A binder for this bacterial restriction endonuclease had to fit two kinds of surface at once: a helix bearing both greasy and polar side chains, and a strand whose backbone offered hydrogen bonds. Charged residues lay around both. The structures and binding effects described here were model predictions, and experiments might show otherwise.

The target sequence was: MKKEWDKTQDWFWEGNIQEKIANYMEITEGFKVTEKANTESKKQGPDIKGEKDGKYRIVAIKGYPSDKYTANFPGGKKGEKKRTNPNTQARHWFSEALVEILLRKCSDPNIEIALGFPYFKVYENLVERITWLRSKVGISCYFVKEAGEVIYLHSD

The starting binder, a nanobody, was: QVQLQESGGGLVQAGGSLRLSCAASGNIKNFYAVGWYRQAPGKERELVASINSGGIANYADSVKGRFTISRDNAKNTVYLQMNSLKPEDTAVYYCAAVVPLDSVSLPRVTSTYTYWGQGTQVTVSS

Predicted starting complex, target first:
Amino acid sequence: MKKEWDKTQDWFWEGNIQEKIANYMEITEGFKVTEKANTESKKQGPDIKGEKDGKYRIVAIKGYPSDKYTANFPGGKKGEKKRTNPNTQARHWFSEALVEILLRKCSDPNIEIALGFPYFKVYENLVERITWLRSKVGISCYFVKEAGEVIYLHSD
Amino acid sequence: QVQLQESGGGLVQAGGSLRLSCAASGNIKNFYAVGWYRQAPGKERELVASINSGGIANYADSVKGRFTISRDNAKNTVYLQMNSLKPEDTAVYYCAAVVPLDSVSLPRVTSTYTYWGQGTQVTVSS
Repeated sequence: MKKEWDKTQDWFWEGNIQEKIANYMEITEGFKVTEKANTESKKQGPDIKGEKDGKYRIVAIKGYPSDKYTANFPGGKKGEKKRTNPNTQARHWFSEALVEILLRKCSDPNIEIALGFPYFKVYENLVERITWLRSKVGISCYFVKEAGEVIYLHSD
Repeated sequence: QVQLQESGGGLVQAGGSLRLSCAASGNIKNFYAVGWYRQAPGKERELVASINSGGIANYADSVKGRFTISRDNAKNTVYLQMNSLKPEDTAVYYCAAVVPLDSVSLPRVTSTYTYWGQGTQVTVSS
């Protein structure tokens, strides 16, 4: 019996990634997570805000684009495999996340900023390519693997 | 691999106390952190308390002053002492342990896995 595909079943769905990162921040890093964005909206901003020792950290999180349609479109139906390469959309999502945390840092230089992604090659490569920026600005990164491992890349 | 076994759950009247135990198969002094989460029906799982390798404890605001986390390294066991229990504390309580992974040894990179127990039911009647 085939079940209808739903995006929340994908390990790389933004909500699943957010949950893993929030748990890591709470139990491993000792943050009190004070805000988590609703992951049902397509245009939500930063996904996690945490507080520790009087300092805040904001994490912008993106999932990885499904290779299936999430709603009916002229080019395909929900659950059907897309014809386009999801890495194109992933690069746009990375850019959105990066700009968001930079703008927040500019508005409040005392916050800590971070990115969070499922561990896909496109995200790993982009994070590596901005190593100089991450060091100068103080940007850390969380990666979540399919099996549930959390990899934390320090900013320095 | 780390196995976690919770015990000490049960039914208790409001105002009562319970002590949860989480026995670990590994050496808990080597874990980055150990803690307790809880999940009530229809709600998201939430952190209740944690204790890191340095002995620093953190608590959810809803349990501060009522719950105490502690560990006994000799017994490889983590405890959650729950006092002044309220009906809203009713949930399945899960032990969690954050363990370093040896597969990544780069400086500035931390790689971990979180192990979970099967959960123990705590029910607080009015």

Residues are numbered sequentially along each chain, without an antibody numbering scheme. At the start, the binder's Ala33, Tyr37, Ser50 and Val98 gathered around Ile27 of the target helix. The binder's CDR3 loop ran beside the target's last strand and tail, pairing backbones with Val150, Tyr152 and His154.

## Variant 1: P107G

P107G probably impaired binding severely. The binder's Pro107, in CDR3, had no lasting contact with the target, yet the glycine variant could not be placed reliably. Glycine allows a backbone more freedom than proline, but the contacts did not explain the loss.

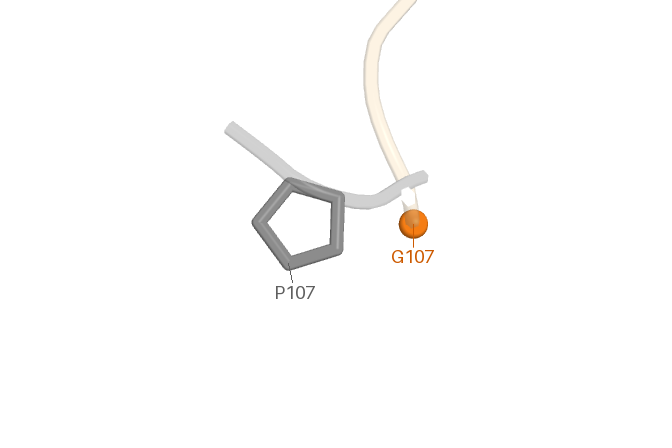
P107G is shown with the old side chain gray and the new one orange; target residues, blue in these close-ups, are too distant to appear. Dashes in these pictures mark polar contacts in a single prediction; only those that persist from model to model count as bonds in the text.

## Variant 2: V109R + T110I

The V109R + T110I variant was predicted to gain affinity and became the running best. In CDR3, Val109 had only grazed the target strand, whereas Arg109 lay against the target's Ile151 and Leu153 and hydrogen-bonded to its Tyr119. Arginine can do both because its polar tip sits on a long hydrocarbon stem. Ile110 gave up threonine's hydrogen bond to the target's His154, but kept the backbone bond to Tyr152 and rested against that residue. Neither swap could be credited alone.

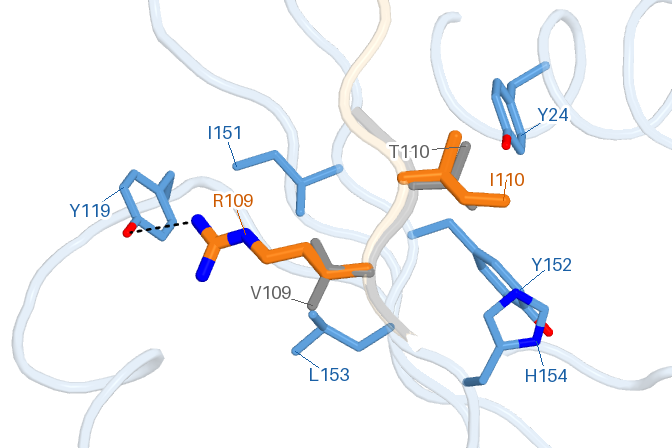
V109R + T110I is shown with the target's Tyr119, Ile151, Tyr152, Leu153 and His154.

## Variant 3: S50R

Introducing S50R sharply lowered predicted affinity. The binder's Ser50, in CDR2, had sat against the target's Ile27, and with arginine no dependable binding arrangement emerged. A long, charged side chain plausibly fitted poorly beside that nonpolar residue.

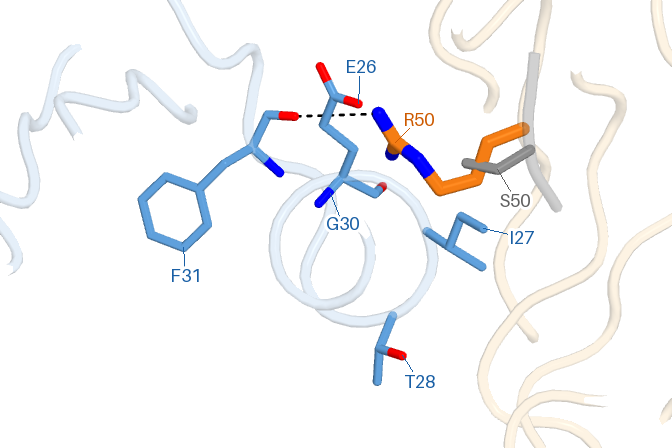
S50R is shown with the target's Glu26, Ile27 and Thr28.

## Variant 4: I110R

The I110R variant was expected to bind about as well as the running best, which was retained. Arg110 kept the backbone bond to the target's Tyr152 but lost the packing against it. The binder's Arg108 also lost its packing on the target's His154 and approached the like-charged Arg134. Position 110 seemed to contribute chiefly through its backbone.

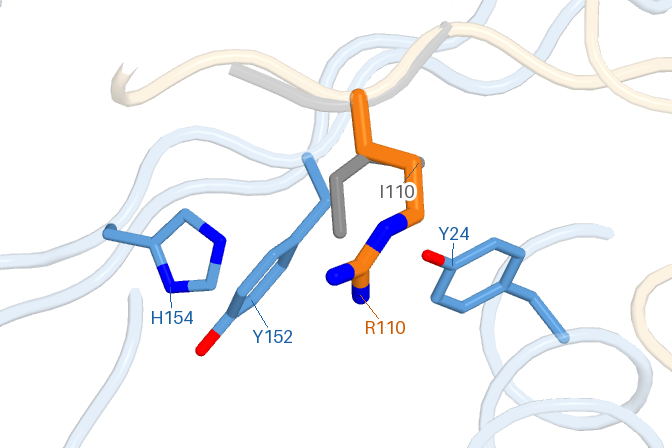
I110R is shown with the target's Tyr24, Tyr152 and His154.

## Variant 5: S50N + R108S

Of the running best and the S50N + R108S variant, the better predicted binder was the running best, by far. Besides enlarging the binder residue next to the target's Ile27, the pair removed Arg108, which had lain along the target's His154 and Asp156 and formed a salt bridge with the latter. The variant's placement was uncertain, and either swap might have been responsible.

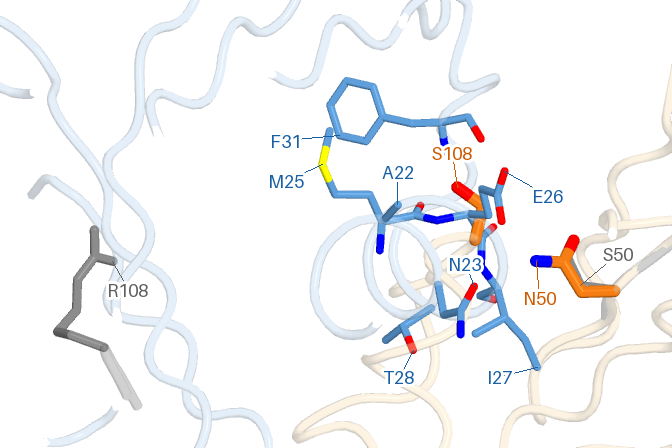
S50N + R108S, laid onto the earlier design's pose, is shown with the target's Asn23, Glu26 and Ile27.

## Variant 6: V98I + Y113V

The computed effect of V98I + Y113V on binding was strongly unfavorable. In CDR3, Val98 had touched the target's Ile27, and Tyr113 had covered its Gly148 and Glu149. No trustworthy complex was obtained. Isoleucine may have crowded the helix, or valine may have been too short to cover the strand.

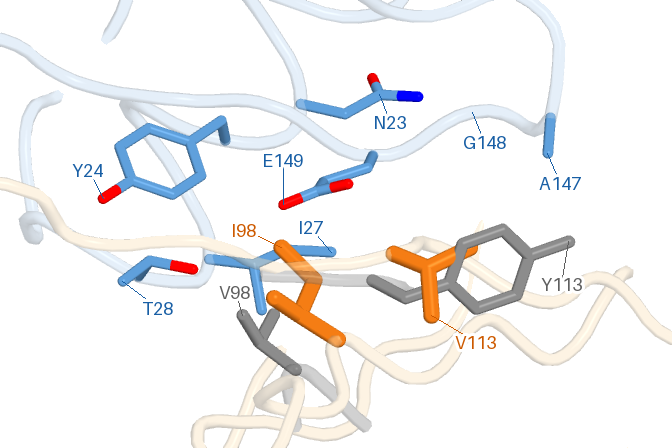
V98I + Y113V is shown with the target's Ile27, Gly148 and Glu149.

## Variant 7: R108T + Y113R

R108T + Y113R probably weakened binding. The binder's Thr108 preserved the backbone bond to the target's His154 and still touched Asp156, but lacked arginine's salt bridge and hydrogen bond to that acidic residue. Arg113 met the target's Glu149 without forming a salt bridge and no longer covered Gly148. Losses at either position could have accounted for the decline.

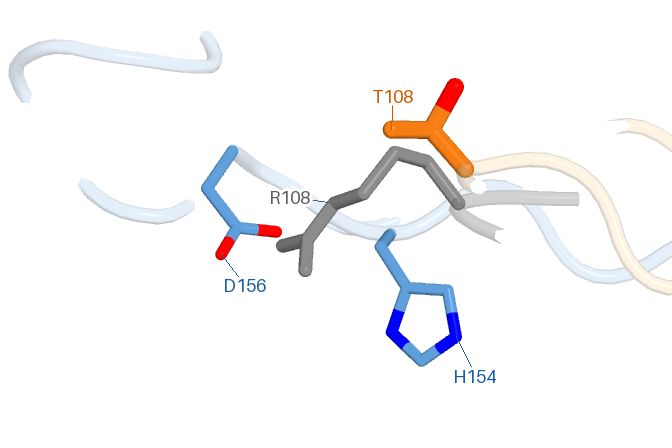
R108T is shown with the target's His154 and Asp156.

## Variant 8: R109L + Y113F

The R109L + Y113F variant was predicted to lose much of its affinity. The binder's Phe113 reproduced tyrosine's contacts with the target's Gly148 and Glu149. Leu109, however, reached only the target's Ile151, giving up Leu153 and the hydrogen bond to Tyr119, while the binder's Arg108 drew near the target's Arg134. This pointed toward the loss of arginine's reach and polar tip at 109, although that swap was not isolated.

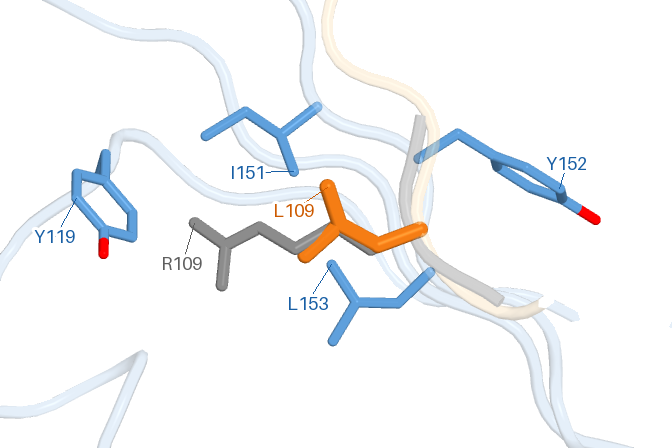
R109L is shown with the target's Tyr119, Ile151 and Leu153.

## Variant 9: V34Y + G35R

Introducing V34Y + G35R greatly reduced predicted affinity. The binder's Val34 and Gly35, in CDR1, had only brushed the target's Ile27, and the variant had no reliable placement. So much added bulk may have disturbed the surface that received the helix.

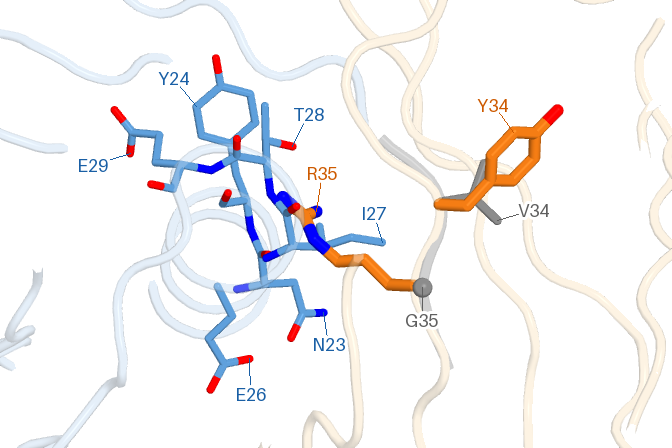
V34Y + G35R, laid onto the earlier design's pose, is shown with the target's Asn23, Ile27 and Thr28.

## Variant 10: Y32S + S50E

The Y32S + S50E variant was expected to bind far less tightly than the running best. It removed a CDR1 ring that had leaned on the target's Thr28 and put an acid next to its Ile27. The complex could not be modelled with confidence. Every replacement of the binder's Ser50 had now coincided with a large predicted loss, whatever its charge, suggesting a limit on size.

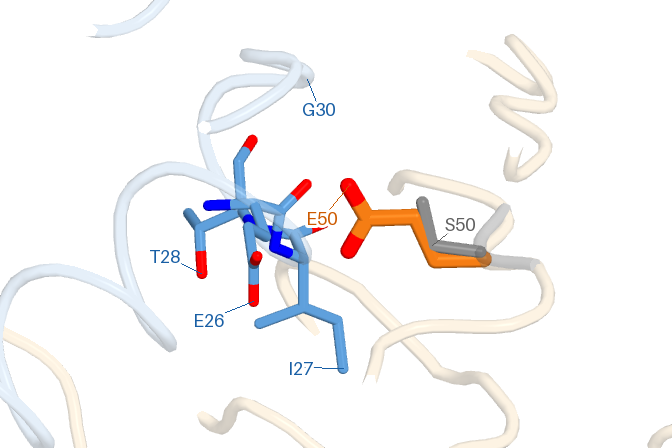
S50E, laid onto the earlier design's pose, is shown with the target's Glu26, Ile27 and Thr28.

## Variant 11: Y32L + R109W

Between the running best and the Y32L + R109W variant, the prediction heavily favored the running best. The binder lost both Tyr32, against the target's Thr28, and Arg109, against its Tyr119, Ile151 and Leu153. No convincing arrangement took their place. A rigid tryptophan might not have followed arginine's path across the strand, but this comparison could not separate the swaps.

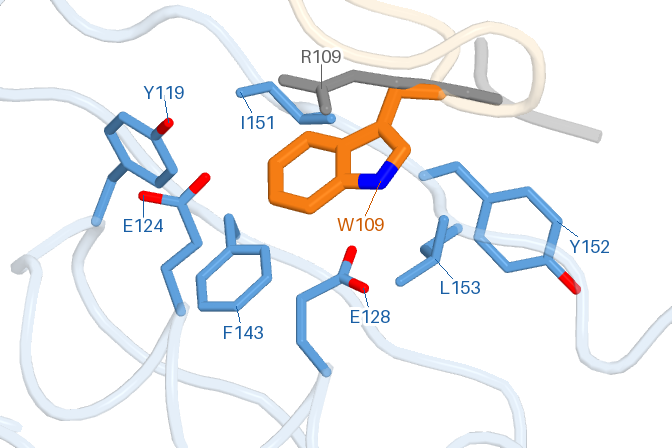
R109W is shown with the target's Tyr119, Ile151 and Leu153.

## Variant 12: S111E

The computed effect of S111E on binding was favorable, and it joined the running best. Ser111, in CDR3, had scarcely reached the target's Val150 and Ile151. Glutamate laid its stem against Ile151 and formed a salt bridge with the target's Lys145. Since this swap came alone, the gain belonged to it, probably through its matching of both length and charge to the site.

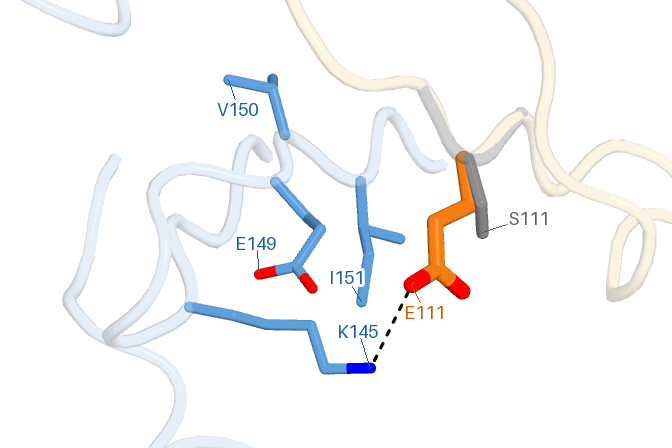
S111E is shown with the target's Lys145, Val150 and Ile151.

## Variant 13: P107G + Y113L

P107G + Y113L probably made little difference to binding and was not carried forward. The binder's Leu113 covered the target's Gly148 and Glu149 as tyrosine had, Gly107 brushed the target's His154, and the binder's Tyr37 slipped off Ile27. P107G had been costly in the starting design, so its effect apparently depended on the surrounding sequence. The contacts did not reveal why.

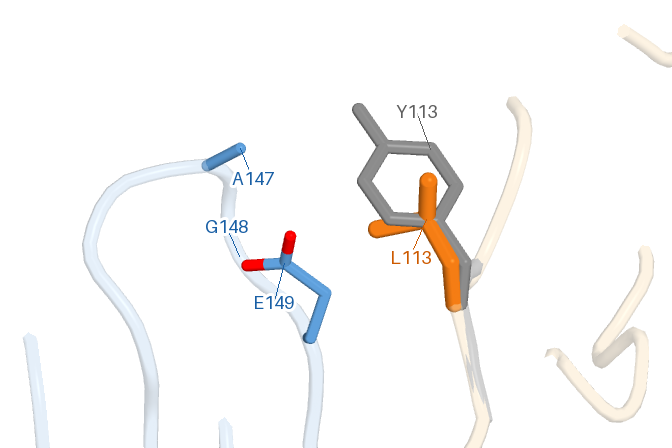
Y113L is shown with the target's Ala147, Gly148 and Glu149.

## Variant 14: Y32L + V34M

The Y32L + V34M variant was predicted to gain affinity and became the running best. In CDR1, Leu32 touched the target's Thr28 more lightly than tyrosine had, and Met34, like valine, only skimmed its Ile27. These contacts did not explain the improvement. Leu32 was evidently acceptable here, which cast more suspicion on tryptophan in the earlier Y32L + R109W variant.

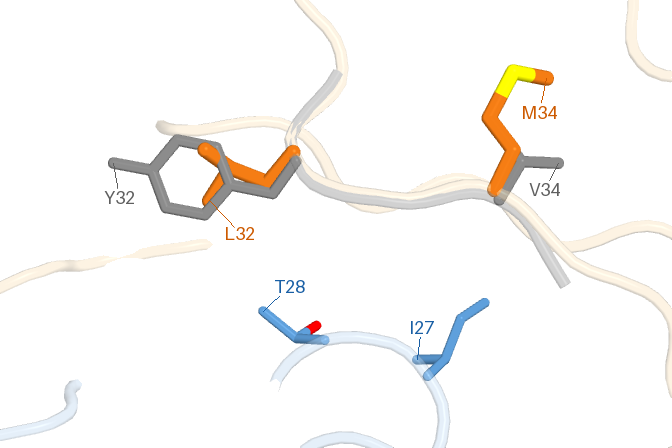
Y32L + V34M is shown with the target's Ile27 and Thr28.

## Variant 15: G35L + Y113L

Introducing G35L + Y113L lowered predicted affinity steeply. The binder's Leu35 pressed against the target's Ile27, but the framework's Tyr37 lost its hydrogen bonds to the target's Asn23 and Glu26, along with its packing on Asn23. Leu113 came away from the target strand. Because Y113L had been tolerated in another pair, the likelier cause was bulk at 35 displacing the helix.

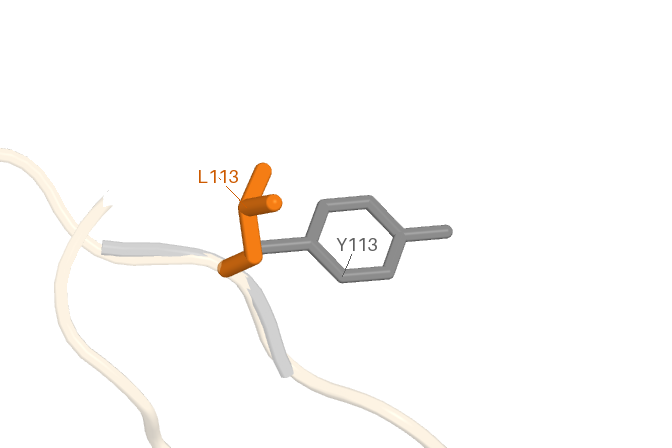
Y113L is shown with the old binder laid onto the new pose and no target residue near enough to draw.

## Variant 16: K29S + E111L

The K29S + E111L variant was expected to bind less tightly than the running best. Neither lysine nor serine at CDR1 position 29 held a contact with the target. The binder's Leu111 kept the packing on the target's Ile151 but could not pair with Lys145, suggesting that glutamate's charge had mattered.

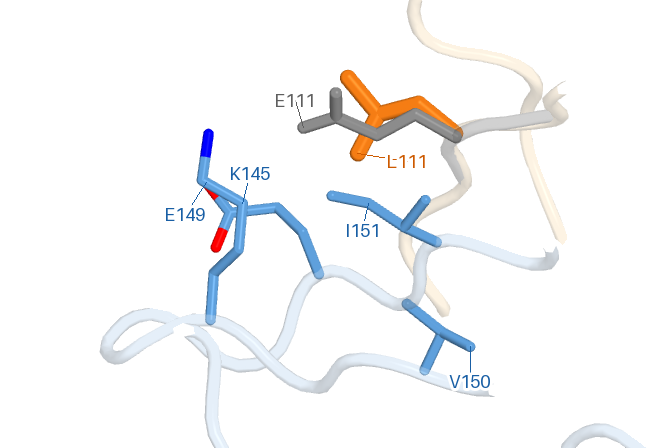
E111L is shown with the target's Lys145 and Ile151.

## What the predictions favored

The best design overall carried Y32L + V34M + V109R + T110I + S111E. It was predicted to bind far better than the start, with a confidently modelled interface.

Its sequence was: QVQLQESGGGLVQAGGSLRLSCAASGNIKNFLAMGWYRQAPGKERELVASINSGGIANYADSVKGRFTISRDNAKNTVYLQMNSLKPEDTAVYYCAAVVPLDSVSLPRRIETYTYWGQGTQVTVSS

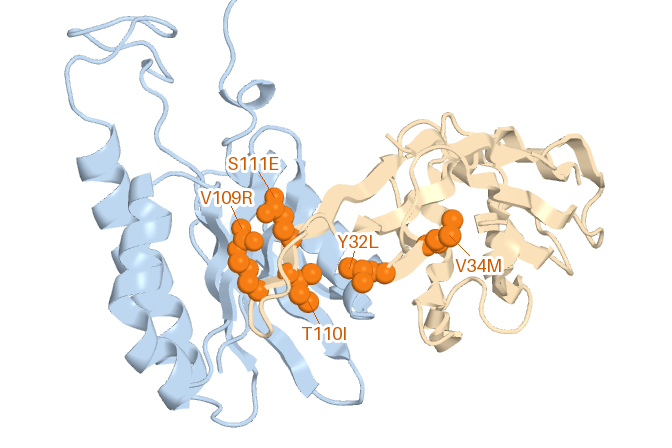
The final complex is shown with the target pale blue, the binder pale orange and the side chains changed from the start as orange spheres.

Along the target strand, the predictions favored backbone pairing through binder positions 108, 110 and 112, with long, charged side chains between them. The clearest preference was glutamate at 111, spanning the target's Ile151 and Lys145. Arginine was favored at 109, over Ile151 and Leu153, although in the final model it lacked the Tyr119 bond and sat near the like-charged Lys145. Variants replacing Arg108 or Arg109 all fared worse, though always with a second swap. Position 110 accepted isoleucine or arginine, while tyrosine at 113 covered the target's Gly148 and Glu149 and gave way to leucine without loss in only one setting.

At the helix, the predictions favored small binder residues around the target's Ile27: Ala33, Gly35, Ser50 and Val98. Tyr37 supplied hydrogen bonds to the target's Asn23 and Glu26, and Leu32 with Met34 was favored as a pair. The framework acids Glu44 and Asp61 paired with the target's Lys36 and Lys32, but were never varied. The changes to avoid were added bulk at 35 or 50 and the exchange of charged side chains at 109 or 111 for hydrophobic ones.